Variants of an antibody Fv against a helix-turn-helix regulator

The target was a bacterial helix-turn-helix transcriptional regulator.

Target sequence: MVNISKLKGIIVEKGYTQEALASEIGIDKSTFYRKIKNGGSFSIGEANAIVRAINLTRDEAVSIFFAETVA

Starting Fv, with each chain numbered sequentially: VH: QVQLVQSGAEVKKPGSSVKVSCKASGGTSSNYNISWVRQAPGQGLEYLGEVNITHGRANYNKKFKGRVTITADKSTSTAYMELSSLRSEDTAVYYCARIEEDIHYDLFSIKYWGQGTMVTVSS VL: DVVMTQSPLSLPVTLGQPASISCRSSQSLVVAPGITFLNWFQQRPGQSPRRLIYKASNRDSGVPDRFSGSGSGTDFTLKISRVEAEDVGVYYCMQNLRNLLTFGQGTKLEIK

Predicted starting complex, target first:
Amino acid sequence: MVNISKLKGIIVEKGYTQEALASEIGIDKSTFYRKIKNGGSFSIGEANAIVRAINLTRDEAVSIFFAETVA
Amino acid sequence: QVQLVQSGAEVKKPGSSVKVSCKASGGTSSNYNISWVRQAPGQGLEYLGEVNITHGRANYNKKFKGRVTITADKSTSTAYMELSSLRSEDTAVYYCARIEEDIHYDLFSIKYWGQGTMVTVSS
Amino acid sequence: DVVMTQSPLSLPVTLGQPASISCRSSQSLVVAPGITFLNWFQQRPGQSPRRLIYKASNRDSGVPDRFSGSGSGTDFTLKISRVEAEDVGVYYCMQNLRNLLTFGQGTKLEIK
């Protein structure tokens, strides 16, 4: 489960726009936005590309991309 | 292929500092982390910290807080680990290591290792 | 901190026989099906560590199929189906779930 609020916040904190990040990881802006809107429907490869692009730590990446699901 | 080449062996006196270099080459990614791990004679592996080669952001094992500085020079693809206030128990082989190149398979797994740098602390 | 505990610490094995090494973590290393932050390394005498297994059960390229990893949650096992002379060395488990990477104490495999 992806923590979308935390992902959006950390993108800004690291000095990126969603558009710039999408471009860096090789997907167009509308696809990136749709994936955000769809609860973070990134593939494992896309998630790892985001982690590398904005230099997330292991703790940050796990808390964002493997967040606990609220039952 | 990814290669990590470290600087040569060092002999140091207690209270001094050592700075070990690790030059990375090869591979397809220009954005990766270099980790530092040490191994005292006859002992296990101990993580010191890591640095991102592009952004220079470092994370440290708090056990070494205040004594370890890990830096990077992206223009030469070289990471550095400096350990200060050396003690005899800091005698170890110091390895640099690099994370998995294929981001589709693993998040932050270490795959590639340097040859190691022996640091001997003796009076 | 995630504490990694290996057993046994010393493992004398007869050539051609199986070997089994256990690793236990102080917290779960599984975050999703198929995503487990557990690795196994081999260190032959005088050499740098070499990764054998990632994500608990995936063999790295070039690693012989006599090596296998299994386990889930906090309990993990590395197995060698038929020990060869070249397998002598120290084996370490490592977790990469947290920023602070931690290793097991190591298991020294020897031919008796």
């Amino acid at each position: 489960m992806v923590n979308i609020s935390k992902l959006k916040g950390i993108i800004v904190e690291k000095g990126y726009t969603q558009e710039a990040l999408a471009s860096e990881i090789g997907i167009d802006k509308s696809t990136f936005y749709r994936k955000i809107k769809n609860g973070g429907s990134f593939s494992i490869g896309e998630a790892n590309a985001i982690v590398r692009a904005i230099n997330l730590t292991r703790d940050e990446a796990v808390s964002i991309f493997f967040a606990e699901t609220v039952a | 292929q990814v290669q990590l080449v470290q600087s040569g062996a060092e002999v140091k006196k207690p209270g001094s500092s050592v700075k070990v270099s690790c030059k990375a080459s090869g591979g397809t990614s220009s954005n990766y982390n270099i980790s530092w791990v040490r191994q005292a004679p006859g002992q296990g592996l101990e993580y010191l910290g890591e640095v991102n080669i592009t952004h220079g952001r470092a994370n440290y094992n708090k056990k070494f807080k205040g004594r370890v500085t890990i830096t990077a020079d992206k223009s030469t693809s070289t990471a550095y680990m400096e350990l200060s206030s050396l003690r005899s128990e800091d005698t170890a082989v110091y390895y640099c290591a690099r994370i998995e190149e294929d981001i589709h398979y693993d998040l932050f797994s270490i795959k590639y290792w340097g040859q190691g740098t022996m640091v001997t602390v003796s009076s | 901190d995630v504490v990694m505990t290996q057993s046994p610490l010393s493992l004398p094995v007869t050539l051609g026989q199986p070997a089994s090494i256990s690793c236990r973590s102080s917290q779960s290393l599984v975050v999703a099906p198929g995503i487990t932050f557990l690795n196994w390394f081999q260190q032959r005498p005088g050499q740098s560590p070499r990764r054998l297994i990632y994500k608990a059960s995936n063999r790295d390229s070039g690693v012989p199929d006599r090596f296998s990893g299994s386990g889930s949650g906090t309990d993990f096992t590395l197995k060698i189906s038929r020990v060869e002379a070249e397998d002598v060395g120290v084996y370490y488990c490592m977790q990469n779930l947290r920023n602070l990477l931690t290793f097991g104490q190591g298991t020294k495999l020897e031919i008796k």

All structures and outcomes described here were predicted by a model and remain unverified by experiment.

The first trial changed light asparagine 96 to serine, and the predicted effect was a tighter hold on the target. Both side chains only grazed target Arg58. Elsewhere, heavy Phe108 lost its packing against target Val51 and Thr57, as did light Phe37 against target Val62, so the contacts did not explain the gain. This variant became the current lead.

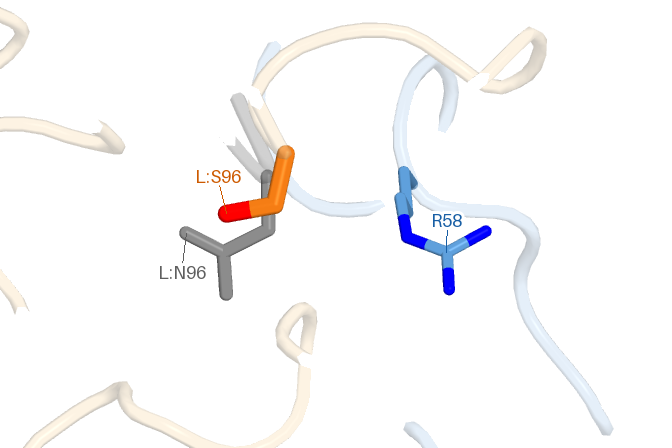
Light asparagine 96 to serine beside target Arg58, with the old side chain gray, the new one orange and the target blue. Here and below, any dashes link polar atoms that lie close in one sampled model; the discussion ignores those that don't recur across predictions.

Changing heavy threonine 54 to lysine was predicted to stabilize the complex. The threonine, in CDR-H2, had made no lasting target contact, whereas the longer, positively charged lysine formed a salt bridge with target Glu24. That pairing probably supplied the gain, although heavy Phe108 also recovered its contact with target Val51. The lysine was carried forward.

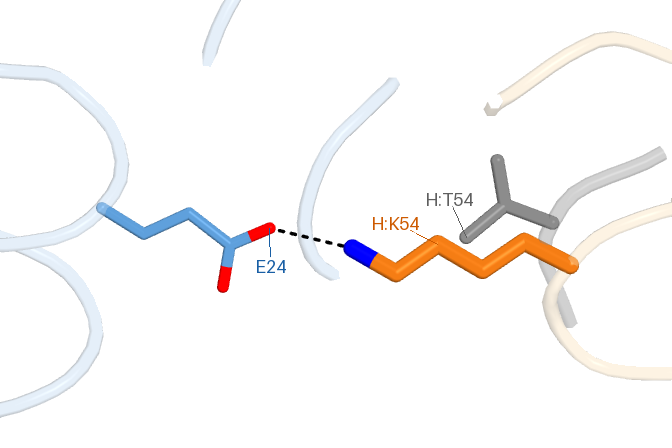
Heavy threonine 54 to lysine, with target Glu24.

The next trial changed heavy glutamate 100 to serine, and computed binding was on par with that of the current lead. Neither side chain at this CDR-H3 position engaged the target steadily, which suggested that the charge mattered little. Heavy Phe108 regained contact with target Thr57 without evident benefit, and the glutamate stayed.

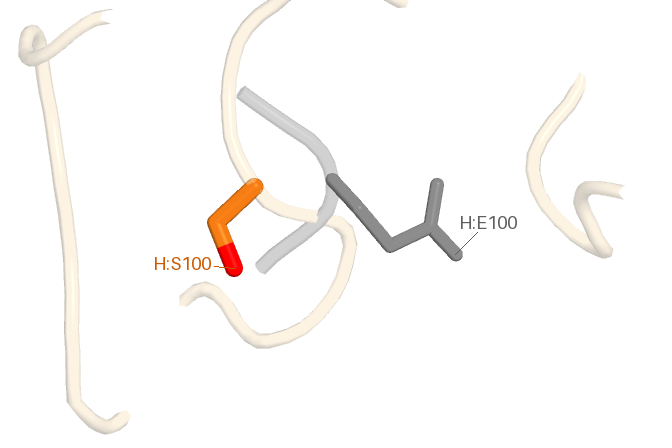
Heavy glutamate 100 to serine, with no target residue near enough to be drawn.

With heavy tyrosine 105 changed to aspartate, the modelled hold was about the same. This CDR-H3 residue stopped touching target Ile44 and heavy Phe108 left target Val51, while heavy Ile103 settled against target Asn48 and Ala49. The losses and gains may have balanced, and the change was not kept.

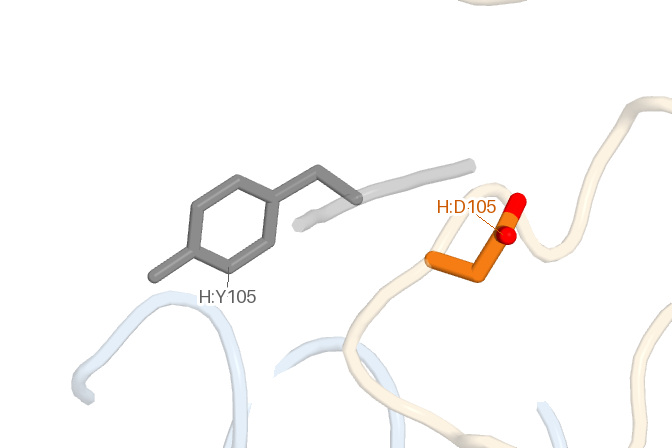
Heavy tyrosine 105 to aspartate, with the old binder laid onto the new pose and no target residue close enough to show.

When heavy glutamate 50 was changed to aspartate, predicted binding appeared greatly diminished. Both acids formed a salt bridge from CDR-H2 to target Arg58, so the contacts alone did not account for the drop. Aspartate is shorter by a methylene group and may have reached the arginine only with poorer geometry. The glutamate was retained.

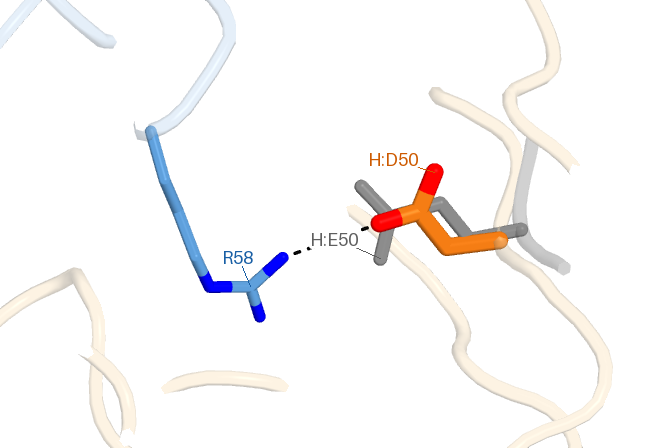
Heavy glutamate 50 to aspartate, with target Arg58.

Another CDR-H2 trial changed heavy asparagine 52 to leucine, and the predicted effect was a looser hold. Leucine still lay against target Asn55 but could not make the amide's hydrogen bond to it. Heavy His55 also lost its bond to the backbone of target Ala53, and heavy Phe108 its contact with target Val51. New packing between heavy Leu107 and target Arg52 apparently did not compensate, and the asparagine stayed.

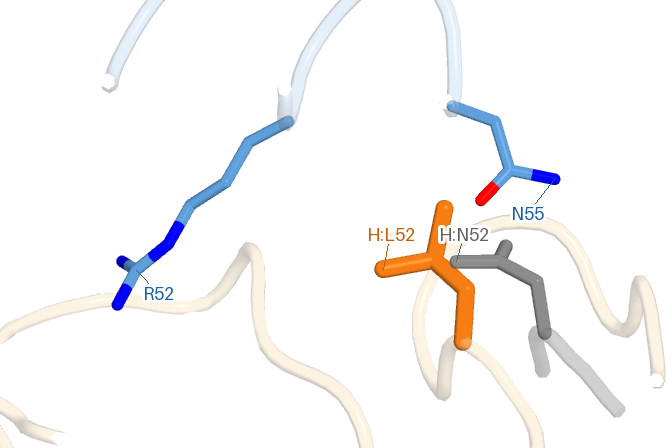
Heavy asparagine 52 to leucine, with target Arg52 and Asn55.

Changing heavy phenylalanine 108 to asparagine was predicted to destabilize the complex severely. The phenylalanine, in CDR-H3, had rested against target Val51, Arg58 and Ala61, with its backbone hydrogen-bonded to that arginine. The variant could not be placed reliably on the target, so its contacts were unknown. A small polar amide was presumably a poor substitute for the ring, and the change was dropped.

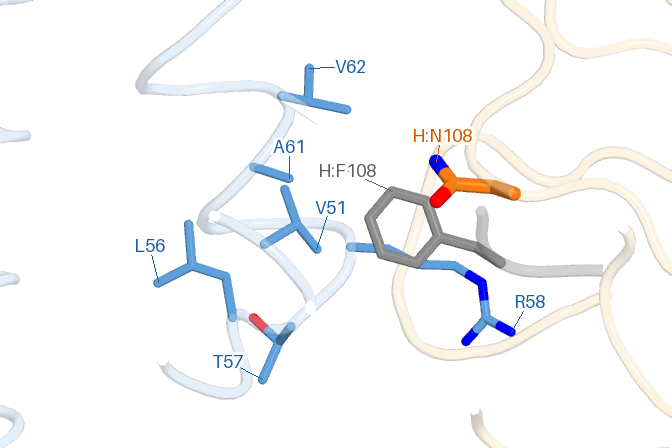
Heavy phenylalanine 108 to asparagine, with target residues including Val51, Arg58 and Ala61.

For heavy histidine 55 to tyrosine, computed binding was weaker than that of the current lead. Either residue at this CDR-H2 position hydrogen-bonded to the backbone of target Ala53 and leaned on target Asn55, leaving the difference unexplained by contacts. The larger ring may have fitted less comfortably, and the histidine was kept.

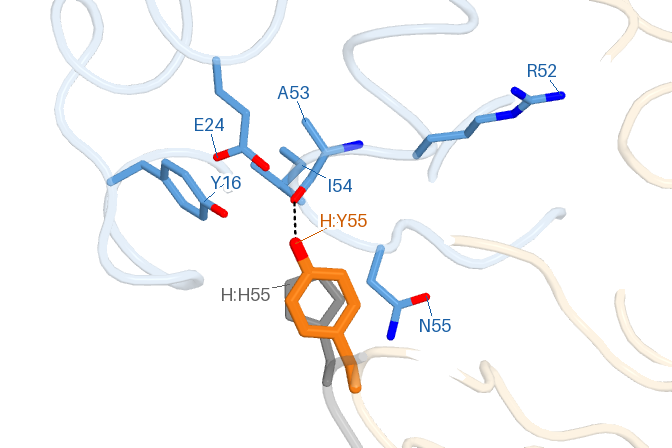
Heavy histidine 55 to tyrosine, with target Ala53, Asn55 and nearby residues.

With heavy phenylalanine 108 changed to tyrosine, the modelled hold loosened. Tyrosine preserved the contacts with target Val51 and Arg58 and added a hydrogen bond to the backbone of target Leu56, but no longer touched target Ala61. Heavy Ile103 also met target Ala49. Together with the asparagine result, this suggested a site suited to a wholly nonpolar ring, where a hydrogen bond might not repay the cost of burying a hydroxyl. The phenylalanine stayed.

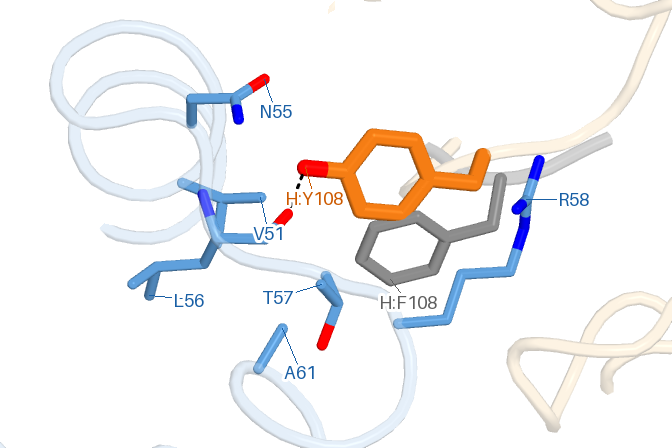
Heavy phenylalanine 108 to tyrosine, with target residues including Val51, Leu56, Arg58 and Ala61.

When heavy tyrosine 105 was changed to tryptophan, predicted binding appeared enhanced. Tyrosine had touched only target Ile44, whereas the broad indole also covered target Ala47, Asn48, Phe65 and Phe66. The backbone of heavy Asp102 gained a hydrogen bond to target Asn48, and heavy Leu107 gained both a backbone hydrogen bond and packing with target Arg52. The larger ring probably buried more nonpolar surface and helped seat the loop. It joined the current lead.

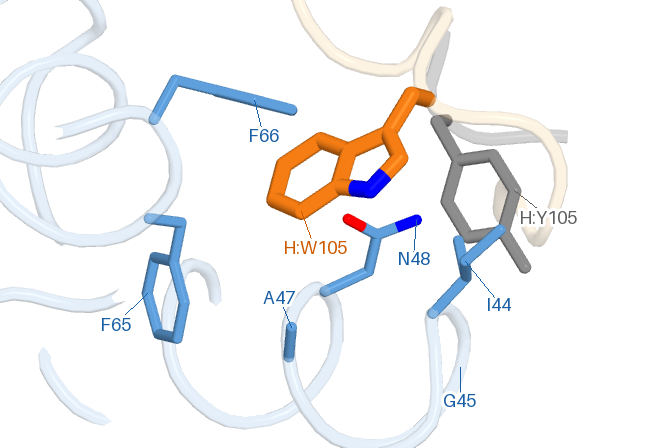
Heavy tyrosine 105 to tryptophan, with target Ile44, Gly45, Ala47, Asn48, Phe65 and Phe66.

The following trial changed light valine 31 to isoleucine, and the predicted effect was a much looser hold. This CDR-L1 residue kept its contact with target Phe66 and now reached target Val62. Heavy Asn52 gained a hydrogen bond to target Asn55, and light Arg98 a salt bridge with target Asp59, but heavy Leu107 lost its bond and packing with target Arg52. The extra bulk may have shifted the binder at the expense of CDR-H3, and the valine was retained.

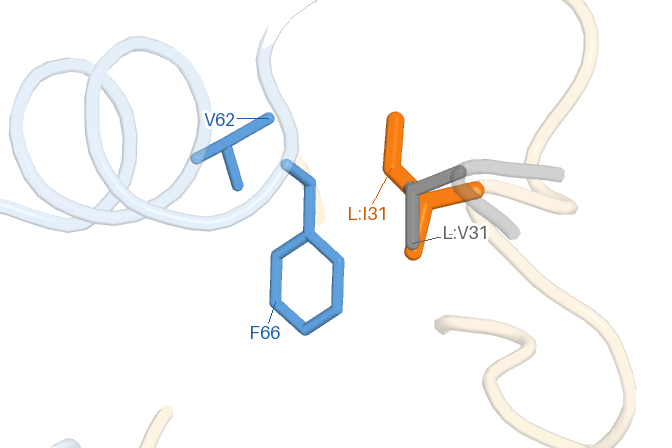
Light valine 31 to isoleucine, with target Val62 and Phe66.

Changing heavy aspartate 102 to histidine was predicted to destabilize the complex greatly. The backbone hydrogen bond to target Asn48 disappeared, and histidine found no stable contact in its place. Heavy Trp105 also parted from target Asn48, and heavy Leu107 lost its backbone bond to target Arg52. The aspartate, which was kept, may have served by supporting the shape of CDR-H3.

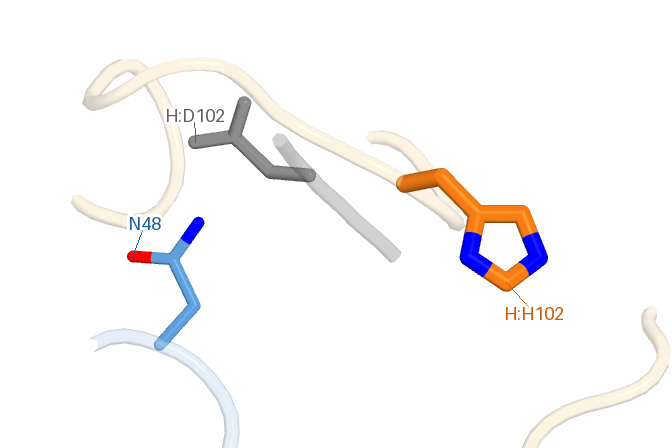
Heavy aspartate 102 to histidine, with target Asn48.

For light serine 96 to glutamine, computed binding was far weaker than that of the current lead. Both residues merely brushed target Arg58, although heavy Leu107 lost its backbone bond to target Arg52. Serine had now outranked both larger amides, which suggested limited room at this CDR-L3 position, and it stayed.

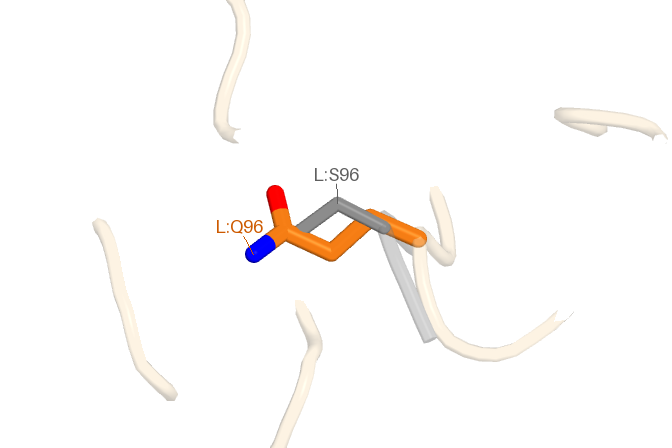
Light serine 96 to glutamine, with no target residue near enough to be drawn.

With heavy tryptophan 105 changed to phenylalanine, the modelled hold loosened. The smaller ring still met target Ile44, Ala47, Asn48 and Phe66 but missed target Phe65, and the backbone bonds from heavy Asp102 and Leu107 to the target were lost. The full span of the indole seemed to matter, and tryptophan was retained.

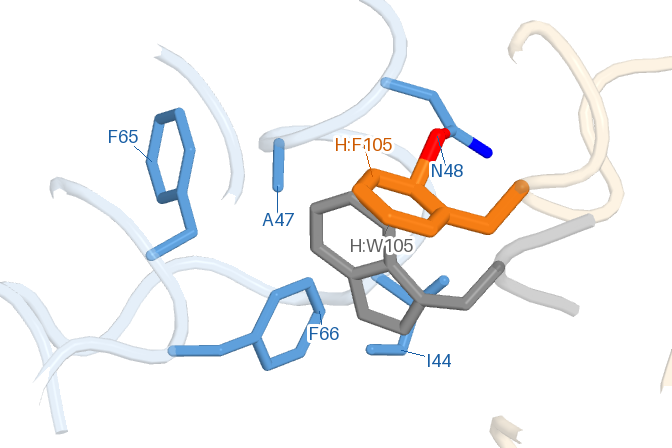
Heavy tryptophan 105 to phenylalanine, with target Ile44, Ala47, Asn48, Phe65 and Phe66.

When light leucine 101 was changed to glutamine, predicted binding appeared sharply diminished. Both side chains at this CDR-L3 position lay against target Arg58, but heavy Asp102 lost its bond to target Asn48, and heavy Leu107 its packing with target Arg52. A polar amide may have been a poorer partner for the arginine's aliphatic portion. The leucine stayed.

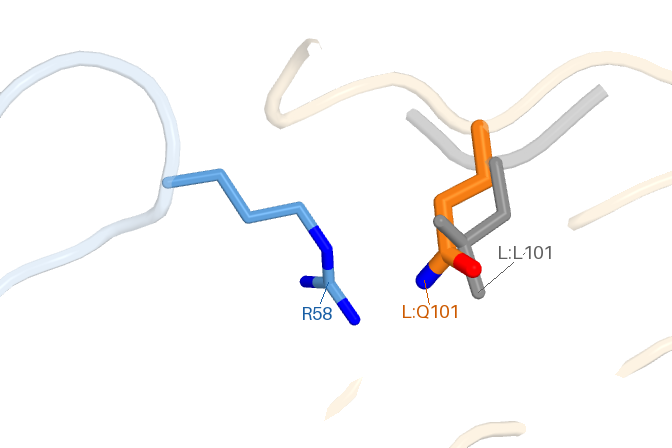
Light leucine 101 to glutamine, with target Arg58.

Light leucine 101 was then changed to tyrosine, and the predicted effect was a far looser hold. Tyrosine kept the packing against target Arg58 and, like heavy Tyr47, gained a hydrogen bond to it. Heavy Asn52 also bonded to target Asn55, and heavy Arg57 paired with target Glu60. However, the backbones of heavy Asp102, Leu107 and Phe108 all lost their bonds to the target. The bulky ring probably displaced CDR-H3, and the change was dropped.

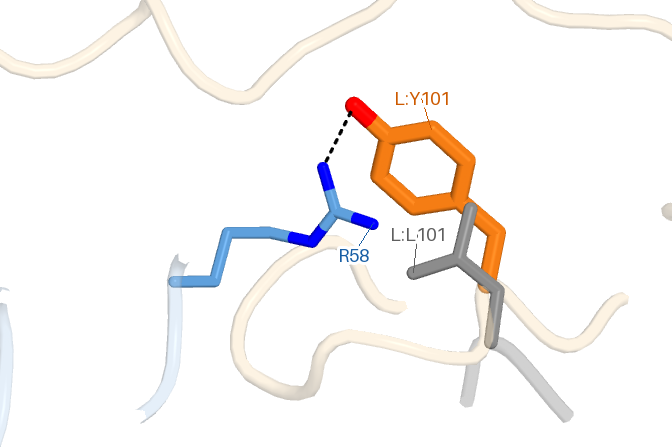
Light leucine 101 to tyrosine, with target Arg58.

The best design carried light Ser96, heavy Lys54 and heavy Trp105, and was predicted to bind far better than the start, with a confidently modelled interface.

Final Fv: VH: QVQLVQSGAEVKKPGSSVKVSCKASGGTSSNYNISWVRQAPGQGLEYLGEVNIKHGRANYNKKFKGRVTITADKSTSTAYMELSSLRSEDTAVYYCARIEEDIHWDLFSIKYWGQGTMVTVSS VL: DVVMTQSPLSLPVTLGQPASISCRSSQSLVVAPGITFLNWFQQRPGQSPRRLIYKASNRDSGVPDRFSGSGSGTDFTLKISRVEAEDVGVYYCMQSLRNLLTFGQGTKLEIK

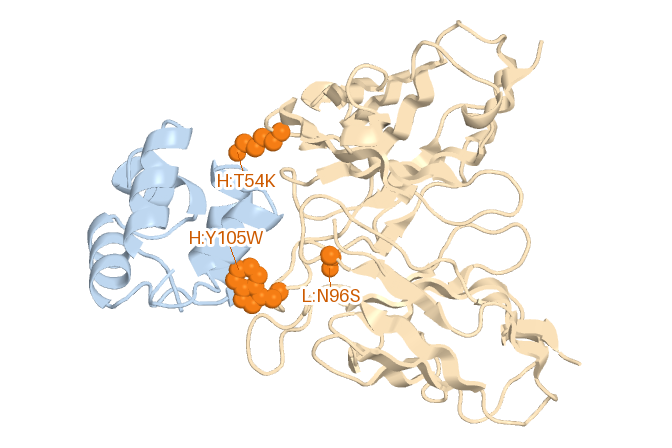
The final complex, with the target pale blue, the binder pale orange and side chains that differ from the start as orange spheres.

Against this target, the predictions favored a CDR-H3 anchored by a broad aromatic at heavy 105, spanning target Ile44, Phe65 and Phe66, and a nonpolar ring at heavy 108. Target Arg58 was best served by the long acid of heavy Glu50 and the aliphatic light Leu101. In CDR-H2, they favored heavy Lys54 opposite target Glu24, with heavy Asn52 and His55 beside target Asn55. Heavy Asp102 and the compact light Val31 and Ser96 appeared to support the fit. The predictions disfavored extra bulk at light 31, 96 and 101 or heavy 55, polar groups at heavy 108, and new contacts gained at the cost of the backbone hydrogen bonds from CDR-H3 to target Asn48, Arg52 and Arg58.